# Fitting an antibody to an acyl carrier protein

The surface this antibody Fv covers is mostly helical, with acidic side chains scattered around exposed hydrophobic ones. It belongs to an acyl carrier protein from Aerococcaceae.

Target sequence: MNTFETVQKLIVDKFGVTKEDVTPQMTFDDLGADSLDVVEFVMEVEDQFGIEFEDDRIESLNNIQDAVAYIDELKGQ

Starting design: VH: QVQLVQSGAEVKKPGASVKVSCKAFGYTSSRGLIHWVRQAPGQGLEWVGWIQLGFGEAKYAQKFQGRVTMTRDTSISTAYMELSRLRSDDTAVYYCARPHGPGVTQALAVWGQGTMVTVSS VL: DIQMTQSPSSVSASVGDRVTIACRASQDISNKLNWYQQRPGKAPQLLIYAADNLQSGVPSRFSGSGSGTDFTLTINSLQPEDFATYYCQQGHRYTFTFGGGTKLEIK

A model of the two together, with the target as the first chain:
């Protein structure tokens, strides 16, 4: 699976939405995520990809597409 | 390198509260977790919850919801677990533990020495 | 909550034996299953993480396998220091539960 498809699966599993609901433009607000949900999701992504997000970069992510791009940036390091 | 050092043994009466501390040496991640796990005498391990040291978000096992509060003091790299309305079946060794690092956050690699909490009348 | 069923609850074995311990999850937890060793009077120590990865410093006679709901810890050629209690633990969605433990005793 590519990065988007992997992130999509994690969102489906965490939040119980359908694959069709998860689009590149989707935001965490669209998912109704509270702060604990976001903390857990970030850790899940870090574990899945073997990466560590920087806190200030997390704050600048607006949608799923931004998250996927950042993950790919970290994987290429 | 990473060590977790816990506060000493406590003896409490039923209805009281206890606060156990866990000082983390060499652990600097703002999103790093400290877990609490307990073990009653002769029994198995039971997860109590975790707290994120830097930002203070916490999650508790459903069994402890409403009786446990986890806090931290980032200036001294210390996590706390407070359990209220103690009963005799809260008698246990309480461990703190942490993941080793990124990519292994769902496994507890480093454990404190344990704090015996005895609840008796 | 995800229930973890660990079997057997105890086993008697001799030095040099091969022992297999099973752990079953009540739902699919992927590879998010960890194994711990606990000697009497000591804190647990991580042996295996993410089903089959040996923690640093753990002897190669320990191995883990499984995915989904069924997991196994295997100890080849038991040594005297291996007589301890073993726990599995699931970490799916950061809500942890432990198996009931398996006490490994010298025969």
């Amino acid at each position: 699976m590519n990065t988007f498809e992997t992130v999509q699966k994690l969102i489906v599993d965490k939040f119980g939405v359908t694959k069709e609901d998860v689009t590149p433009q989707m935001t965490f607000d669209d998912l109704g995520a509270d702060s604990l949900d976001v903390v857990e999701f970030v850790m899940e992504v870090e574990d899945q990809f073997g990466i560590e997000f920087e806190d200030d970069r997390i704050e600048s992510l607006n949608n799923i597409q931004d998250a996927v791009a950042y993950i790919d940036e970290l994987k290429g390091q | 390198q990473v060590q977790l050092v816990q506060s000493g043994a406590e003896v409490k009466k039923p209805g009281a509260s206890v606060k156990v501390s866990c000082k983390a040496f060499g652990y600097t991640s703002s999103r790093g977790l400290i877990h609490w796990v307990r073990q009653a005498p002769g029994q198995g391990l039971e997860w109590v919850g975790w707290i994120q040291l830097g930002f203070g978000e916490a999650k508790y096992a459903q069994k402890f919801q409403g009786r446990v509060t986890m806090t931290r003091d980032t200036s001294i790299s210390t996590a706390y677990m407070e359990l209220s309305r103690l009963r005799s079946d809260d008698t246990a060794v309480y461990y703190c533990a942490r993941p080793h690092g990124p990519g292994v956050t769902q496994a507890l690699a480093v454990w404190g020495q344990g704090t015996m909490v005895t609840v008796s009348s | 909550d995800i229930q973890m069923t660990q079997s057997p609850s105890s086993v008697s074995a001799s030095v040099g034996d091969r022992v297999t311990i099973a752990c079953r999850a009540s739902q699919d937890i992927s590879n998010k299953l960890n194994w711990y060793q606990q000697r009497p009077g000591k804190a647990p120590q991580l042996l295996i993480y993410a089903a089959d990865n040996l923690q640093s410093g753990v002897p190669s006679r320990f191995s883990g396998s499984g995915s989904g709901t069924d997991f196994t810890l295997t100890i080849n050629s038991l040594q005297p220091e291996d007589f301890a209690t073993y726990y599995c633990q699931q970490g799916h969605r950061y809500t942890f539960t432990f198996g009931g433990g398996t006490k490994l005793e010298i025969k």

All structures and binding outcomes here are computed predictions, with no experiment behind them. HC and LC mark the binder's heavy and light chains, and residues without a prefix are the target's. Numbering is sequential along each chain. Each trial modifies the reference, the best design so far, and its changes carry forward only if the variant becomes the new reference.

## Around the M43 helix

Problem: Is the variant with LC K32D and LC Y94N worth pursuing for binding?

Solution: No, it is predicted to bind far worse. In the reference, LC K32 forms a salt bridge with E44, while LC Y94 lies against M43 and E44 and hydrogen-bonds to D47 and the M43 backbone. The variant cannot be placed reliably. Charge repulsion and loss of the ring are both plausible causes.

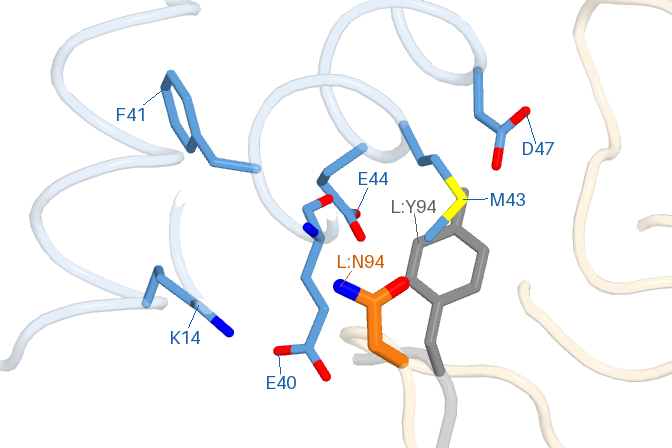
LC Y94N overlaid on the reference complex, with the old side chain gray, the new one orange and target residues, including M43, E44 and D47, blue. Each close-up shows one of several predicted models, with close polar atoms joined by dashes; the text follows the consensus of the predictions, so the two can differ.

Problem: How do HC R31G and HC L33D affect the thermodynamic favourability of binding?

Solution: Predicted favourability drops sharply. HC R31 pairs with E46 and D55, and HC L33 rests on M43. No dependable arrangement emerges for the variant, perhaps because it both loses a positive charge and puts an acid against methionine.

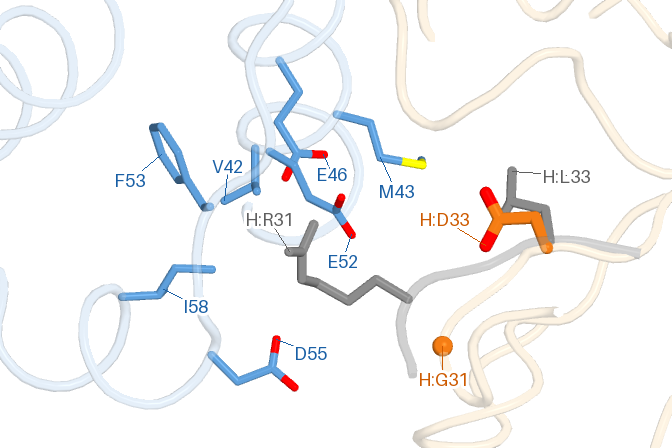
HC R31G and HC L33D overlaid on the reference complex near M43, E46 and D55.

Problem: Which direction does binding move with HC G103Q?

Solution: Downward, in the prediction. The backbone of HC G103 hydrogen-bonds to D47, whereas the variant's position on the target is uncertain. Glycine may permit a loop shape that glutamine disfavours.

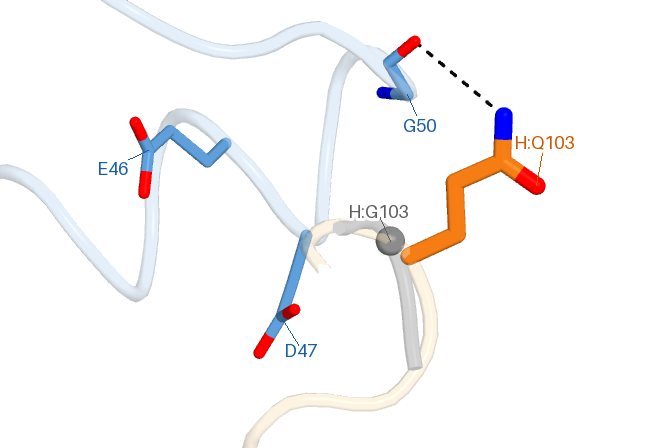
HC G103Q beside E46, D47 and G50.

## CDR-H2 and CDR-H3

Problem: Could HC Q52Y weaken the interaction with the target?

Solution: Unlikely; it is expected to strengthen it, and this variant becomes the reference. Tyrosine keeps glutamine's contact with V39 and adds a hydrogen bond to D55, suggesting that a ring with a polar tip suits this mixed patch. Nearby, HC S30 loses its bond to D55, and HC R31 trades a salt bridge with D55 for one with E52.

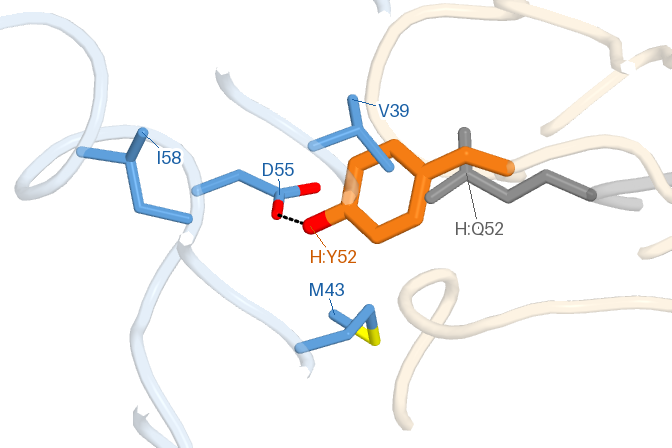
HC Q52Y among V39, M43, D55 and I58.

Problem: Do HC E57L and HC T105S help or hurt?

Solution: Together they help predicted binding, and both enter the reference. HC L57 still touches S35, though without glutamate's hydrogen bond or V39 contact, and HC S105 keeps a hydrogen bond to D47. Removing a negative charge near an acidic target may be useful, but neither change is tested alone.

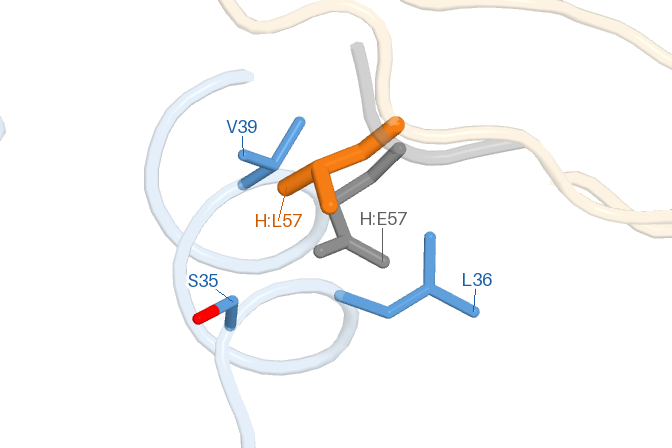
HC E57L beside S35, L36 and V39.

Problem: Is this binder improved by HC Q106V?

Solution: It appears not; modelled binding worsens. HC Q106 only grazes E44 and D47, and valine makes no lasting contact. Even at the edge of the interface, a polar amide may suit these acids better than a hydrocarbon.

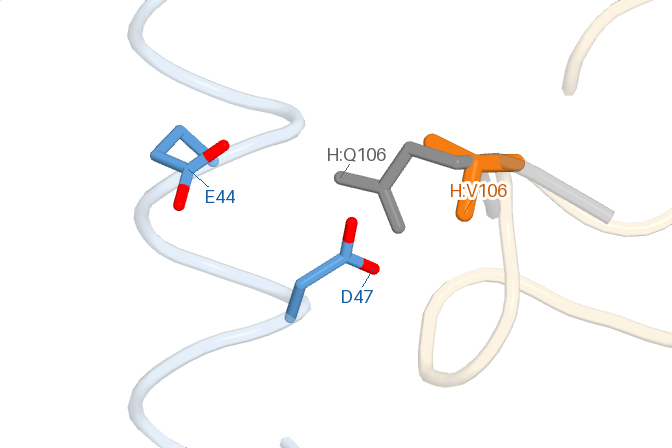
HC Q106V near E44 and D47.

Problem: Is the pairing of HC F55N and HC P102L worth pursuing?

Solution: No, its computed binding is worse. HC F55 spreads across V39, D55, I58 and E59, while asparagine merely brushes V39. HC L102 keeps proline's contacts with G50 and I51 but loses E46 and E52. Packing thins at both sites, so either could be responsible.

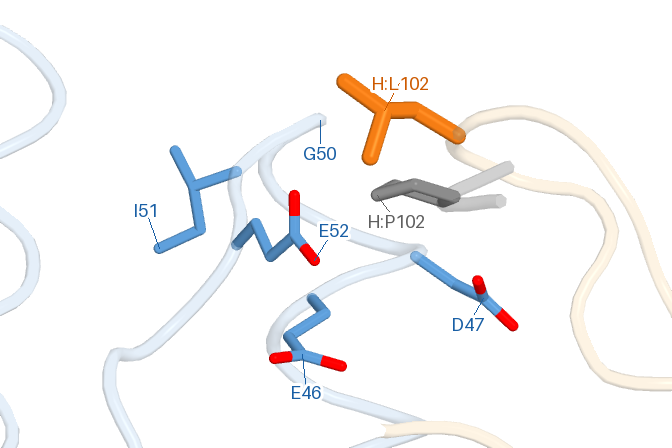
HC P102L beside E46, G50, I51 and E52.

Problem: What does HC Q106L do to the favourability of binding?

Solution: It is predicted to go down. Like valine, leucine gives up the light touch on E44 and D47 without finding a stable partner. A longer hydrophobic side chain seems no substitute for the amide.

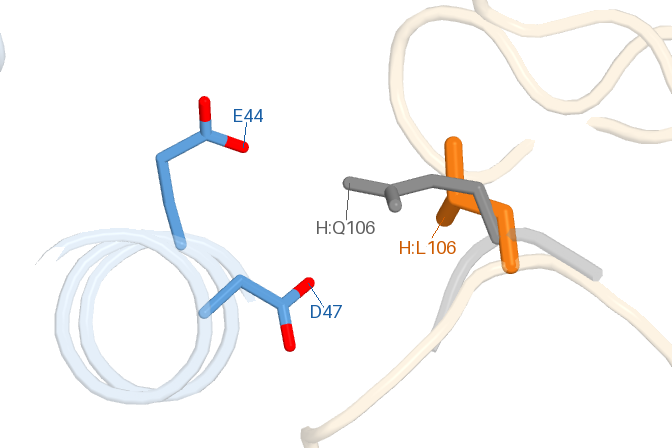
HC Q106L near E44 and D47.

## The D55 patch and the E40 region

Problem: Which way does binding move with HC R31S and HC F55Y?

Solution: Steeply downward, as modelled. Serine lacks arginine's salt bridge to E52 and hydrogen bond to the F53 backbone. Tyrosine retains the ring's contacts except D55. The contacts make the lost arginine the likelier cause, though this trial cannot separate the changes.

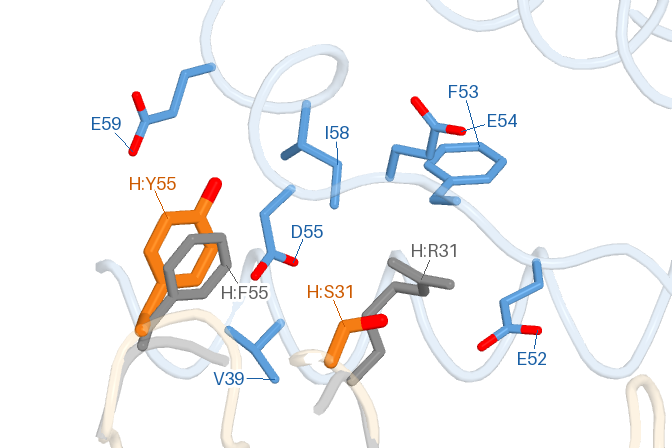
HC R31S and HC F55Y with V39, E52, F53, D55 and I58.

Problem: Could HC F55I with LC Y94S weaken the interaction?

Solution: Yes, a large loss is predicted, and the antibody sits differently. LC S94 meets D34, S35 and L36, away from tyrosine's site around M43. HC I55 touches F53, D55 and I58 but loses V39 and E59. The new hydrogen bonds from serine apparently cannot make up for the original fit.

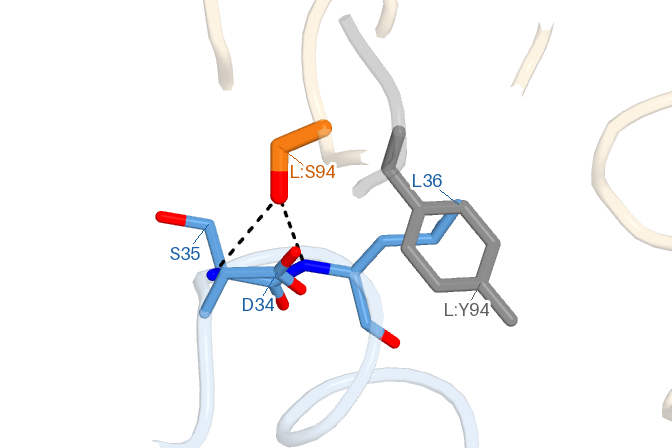
LC Y94S near D34, S35 and L36, with the reference binder overlaid on the new arrangement.

Problem: Does LC Y94R help or hurt?

Solution: It hurts predicted binding badly. Tyrosine lies against E40 and M43 and hydrogen-bonds to D47, while the arginine variant finds no convincing placement. Positive charge looks attractive here, but the ring's shape probably matters more.

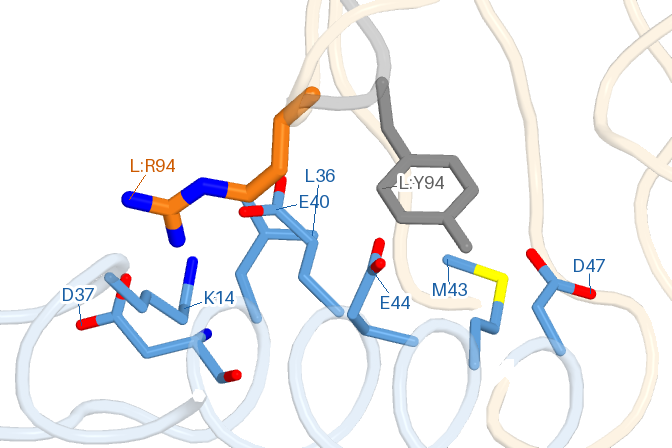
LC Y94R overlaid on the reference complex near E40, M43, E44 and D47.

Problem: Is the binder improved by HC R31K and HC K59A?

Solution: It appears not; computed binding is far worse. HC K31 pairs with E54, abandoning arginine's links to E52 and the F53 backbone. HC A59 loses the E40 salt bridge and scarcely reaches L36. Either loss may matter, and keeping a charge does not guarantee keeping its partners.

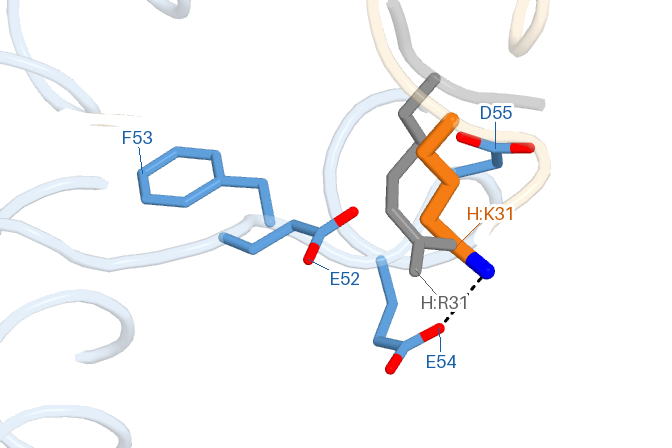
HC R31K beside E52, F53, E54 and D55.

Problem: Is the variant with HC G32R and HC W50M worth pursuing?

Solution: Yes, it is predicted to bind better and becomes the reference. Where glycine has no regular contact, HC R32 forms salt bridges with E46, E52 and D55 and hydrogen-bonds to the F53 backbone. HC M50 only skims L36 and E40, whereas tryptophan covers those and M43. Filling the acidic cluster plausibly outweighs the reduced packing, although the changes are only seen together.

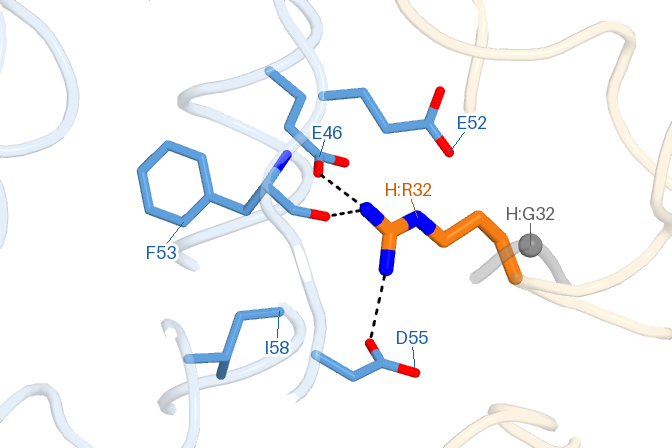
HC G32R among E46, E52, F53 and D55.

## Around E44 and D47

Problem: How is the favourability of binding affected by HC Q106G?

Solution: It falls a long way in the prediction. Glutamine's faint contacts with E44 and D47 vanish and the binder shifts. HC G103 and HC V104 lose their backbone bonds to D47, and HC K59 loses its bridge to E40. Together with the valine and leucine results, this suggests that glutamine helps position the loop.

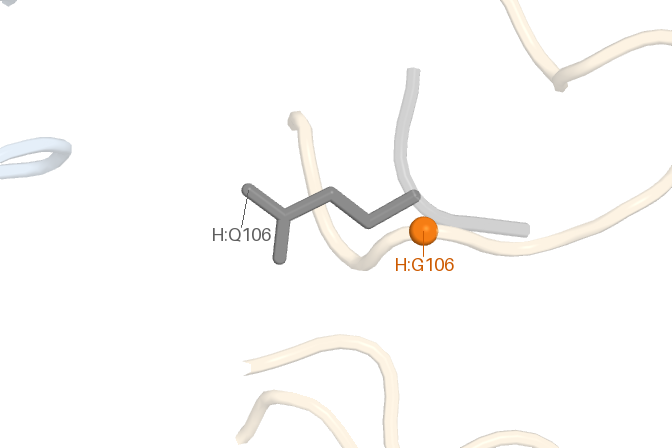
HC Q106G, with the reference binder overlaid on the new arrangement and no target residue close enough to draw.

Problem: In which direction does HC S105R move binding?

Solution: Downward, by prediction. Arginine replaces serine's hydrogen bonds to D47 with salt bridges to E46, D47 and E52, while HC V104 loses its backbone bond to D47. The contacts alone do not explain the decline. The bulk may disturb the loop, or the charge may compete with HC R32.

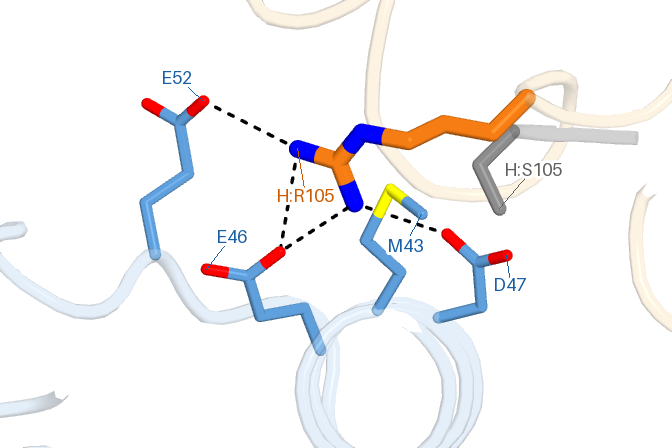
HC S105R with M43, E46, D47 and E52.

Problem: Could LC Y94R weaken the interaction in the current reference?

Solution: Yes, it is expected to weaken it greatly. This time arginine is placed, touching M43 and bridging to E44 and D47, but tyrosine's packing against E40 and E44 is gone. Again, charge seems unable to replace the ring.

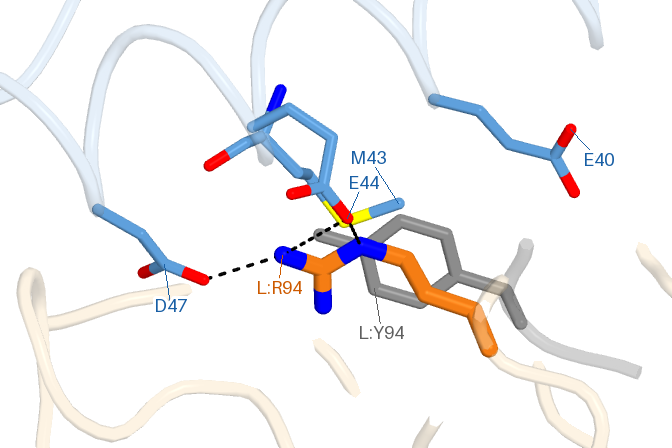
LC Y94R with E40, M43, E44 and D47.

## The rim of the interface

Problem: Does HC K59Y help or hurt?

Solution: It hurts, with a large predicted loss. Tyrosine preserves the L36 contact but cannot form lysine's salt bridge with E40, and LC K32 also loses its bridge to E44. A need for positive charge here would fit the earlier alanine variant too.

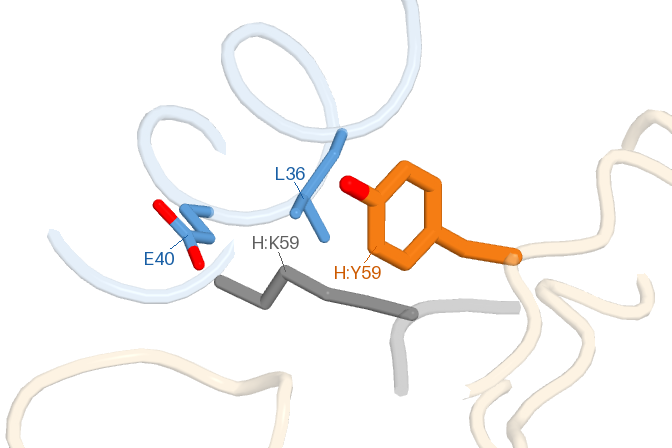
HC K59Y beside L36 and E40.

Problem: Do HC F55V and LC R93Y improve the binder?

Solution: It appears not; modelled binding is much worse. Valine reduces phenylalanine's broad contact to a glancing touch on V39. LC Y93 rests against D13 and K14 but lacks arginine's hydrogen bond to the D13 backbone. Both losses may contribute.

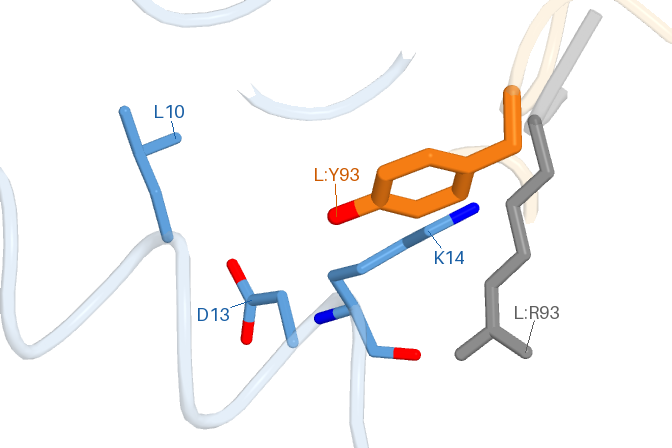
LC R93Y near L10, D13 and K14.

## The whole interface

The best design carries HC G32R, HC W50M, HC Q52Y, HC E57L and HC T105S. It is predicted to bind far better than the start, with a confidently modelled interface.

Final design: VH: QVQLVQSGAEVKKPGASVKVSCKAFGYTSSRRLIHWVRQAPGQGLEWVGMIYLGFGLAKYAQKFQGRVTMTRDTSISTAYMELSRLRSDDTAVYYCARPHGPGVSQALAVWGQGTMVTVSS VL: DIQMTQSPSSVSASVGDRVTIACRASQDISNKLNWYQQRPGKAPQLLIYAADNLQSGVPSRFSGSGSGTDFTLTINSLQPEDFATYYCQQGHRYTFTFGGGTKLEIK

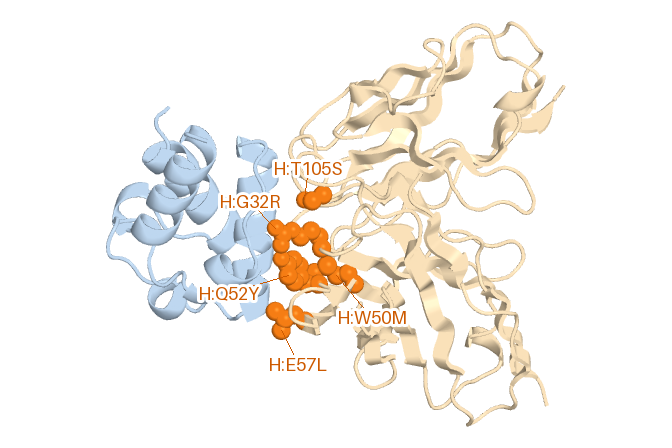
The final complex, with the target pale blue, the binder pale orange and side chains that differ from the start as orange spheres.

The predictions favour positive charges in particular places: HC R32 among E46, E52 and D55, HC K59 at E40, and LC K32 at E44. Between them, they favour hydrophobic and aromatic cover, with HC L33 and LC Y94 on M43, HC F55 across V39 and I58, and HC Y52 reaching from V39 to D55. LC R93 holds the D13 backbone at the rim. Support for HC R32, HC L33, HC F55, LC K32 and LC R93 comes only from contacts and paired changes, so it is less direct.

At D47, the predictions favour backbone hydrogen bonds from a loop with small residues at HC 103 and HC 105 and glutamine at HC 106. They argue against adding acids opposite this surface, shrinking the rings at HC 55 and LC 94, and introducing arginine merely because an acid is nearby.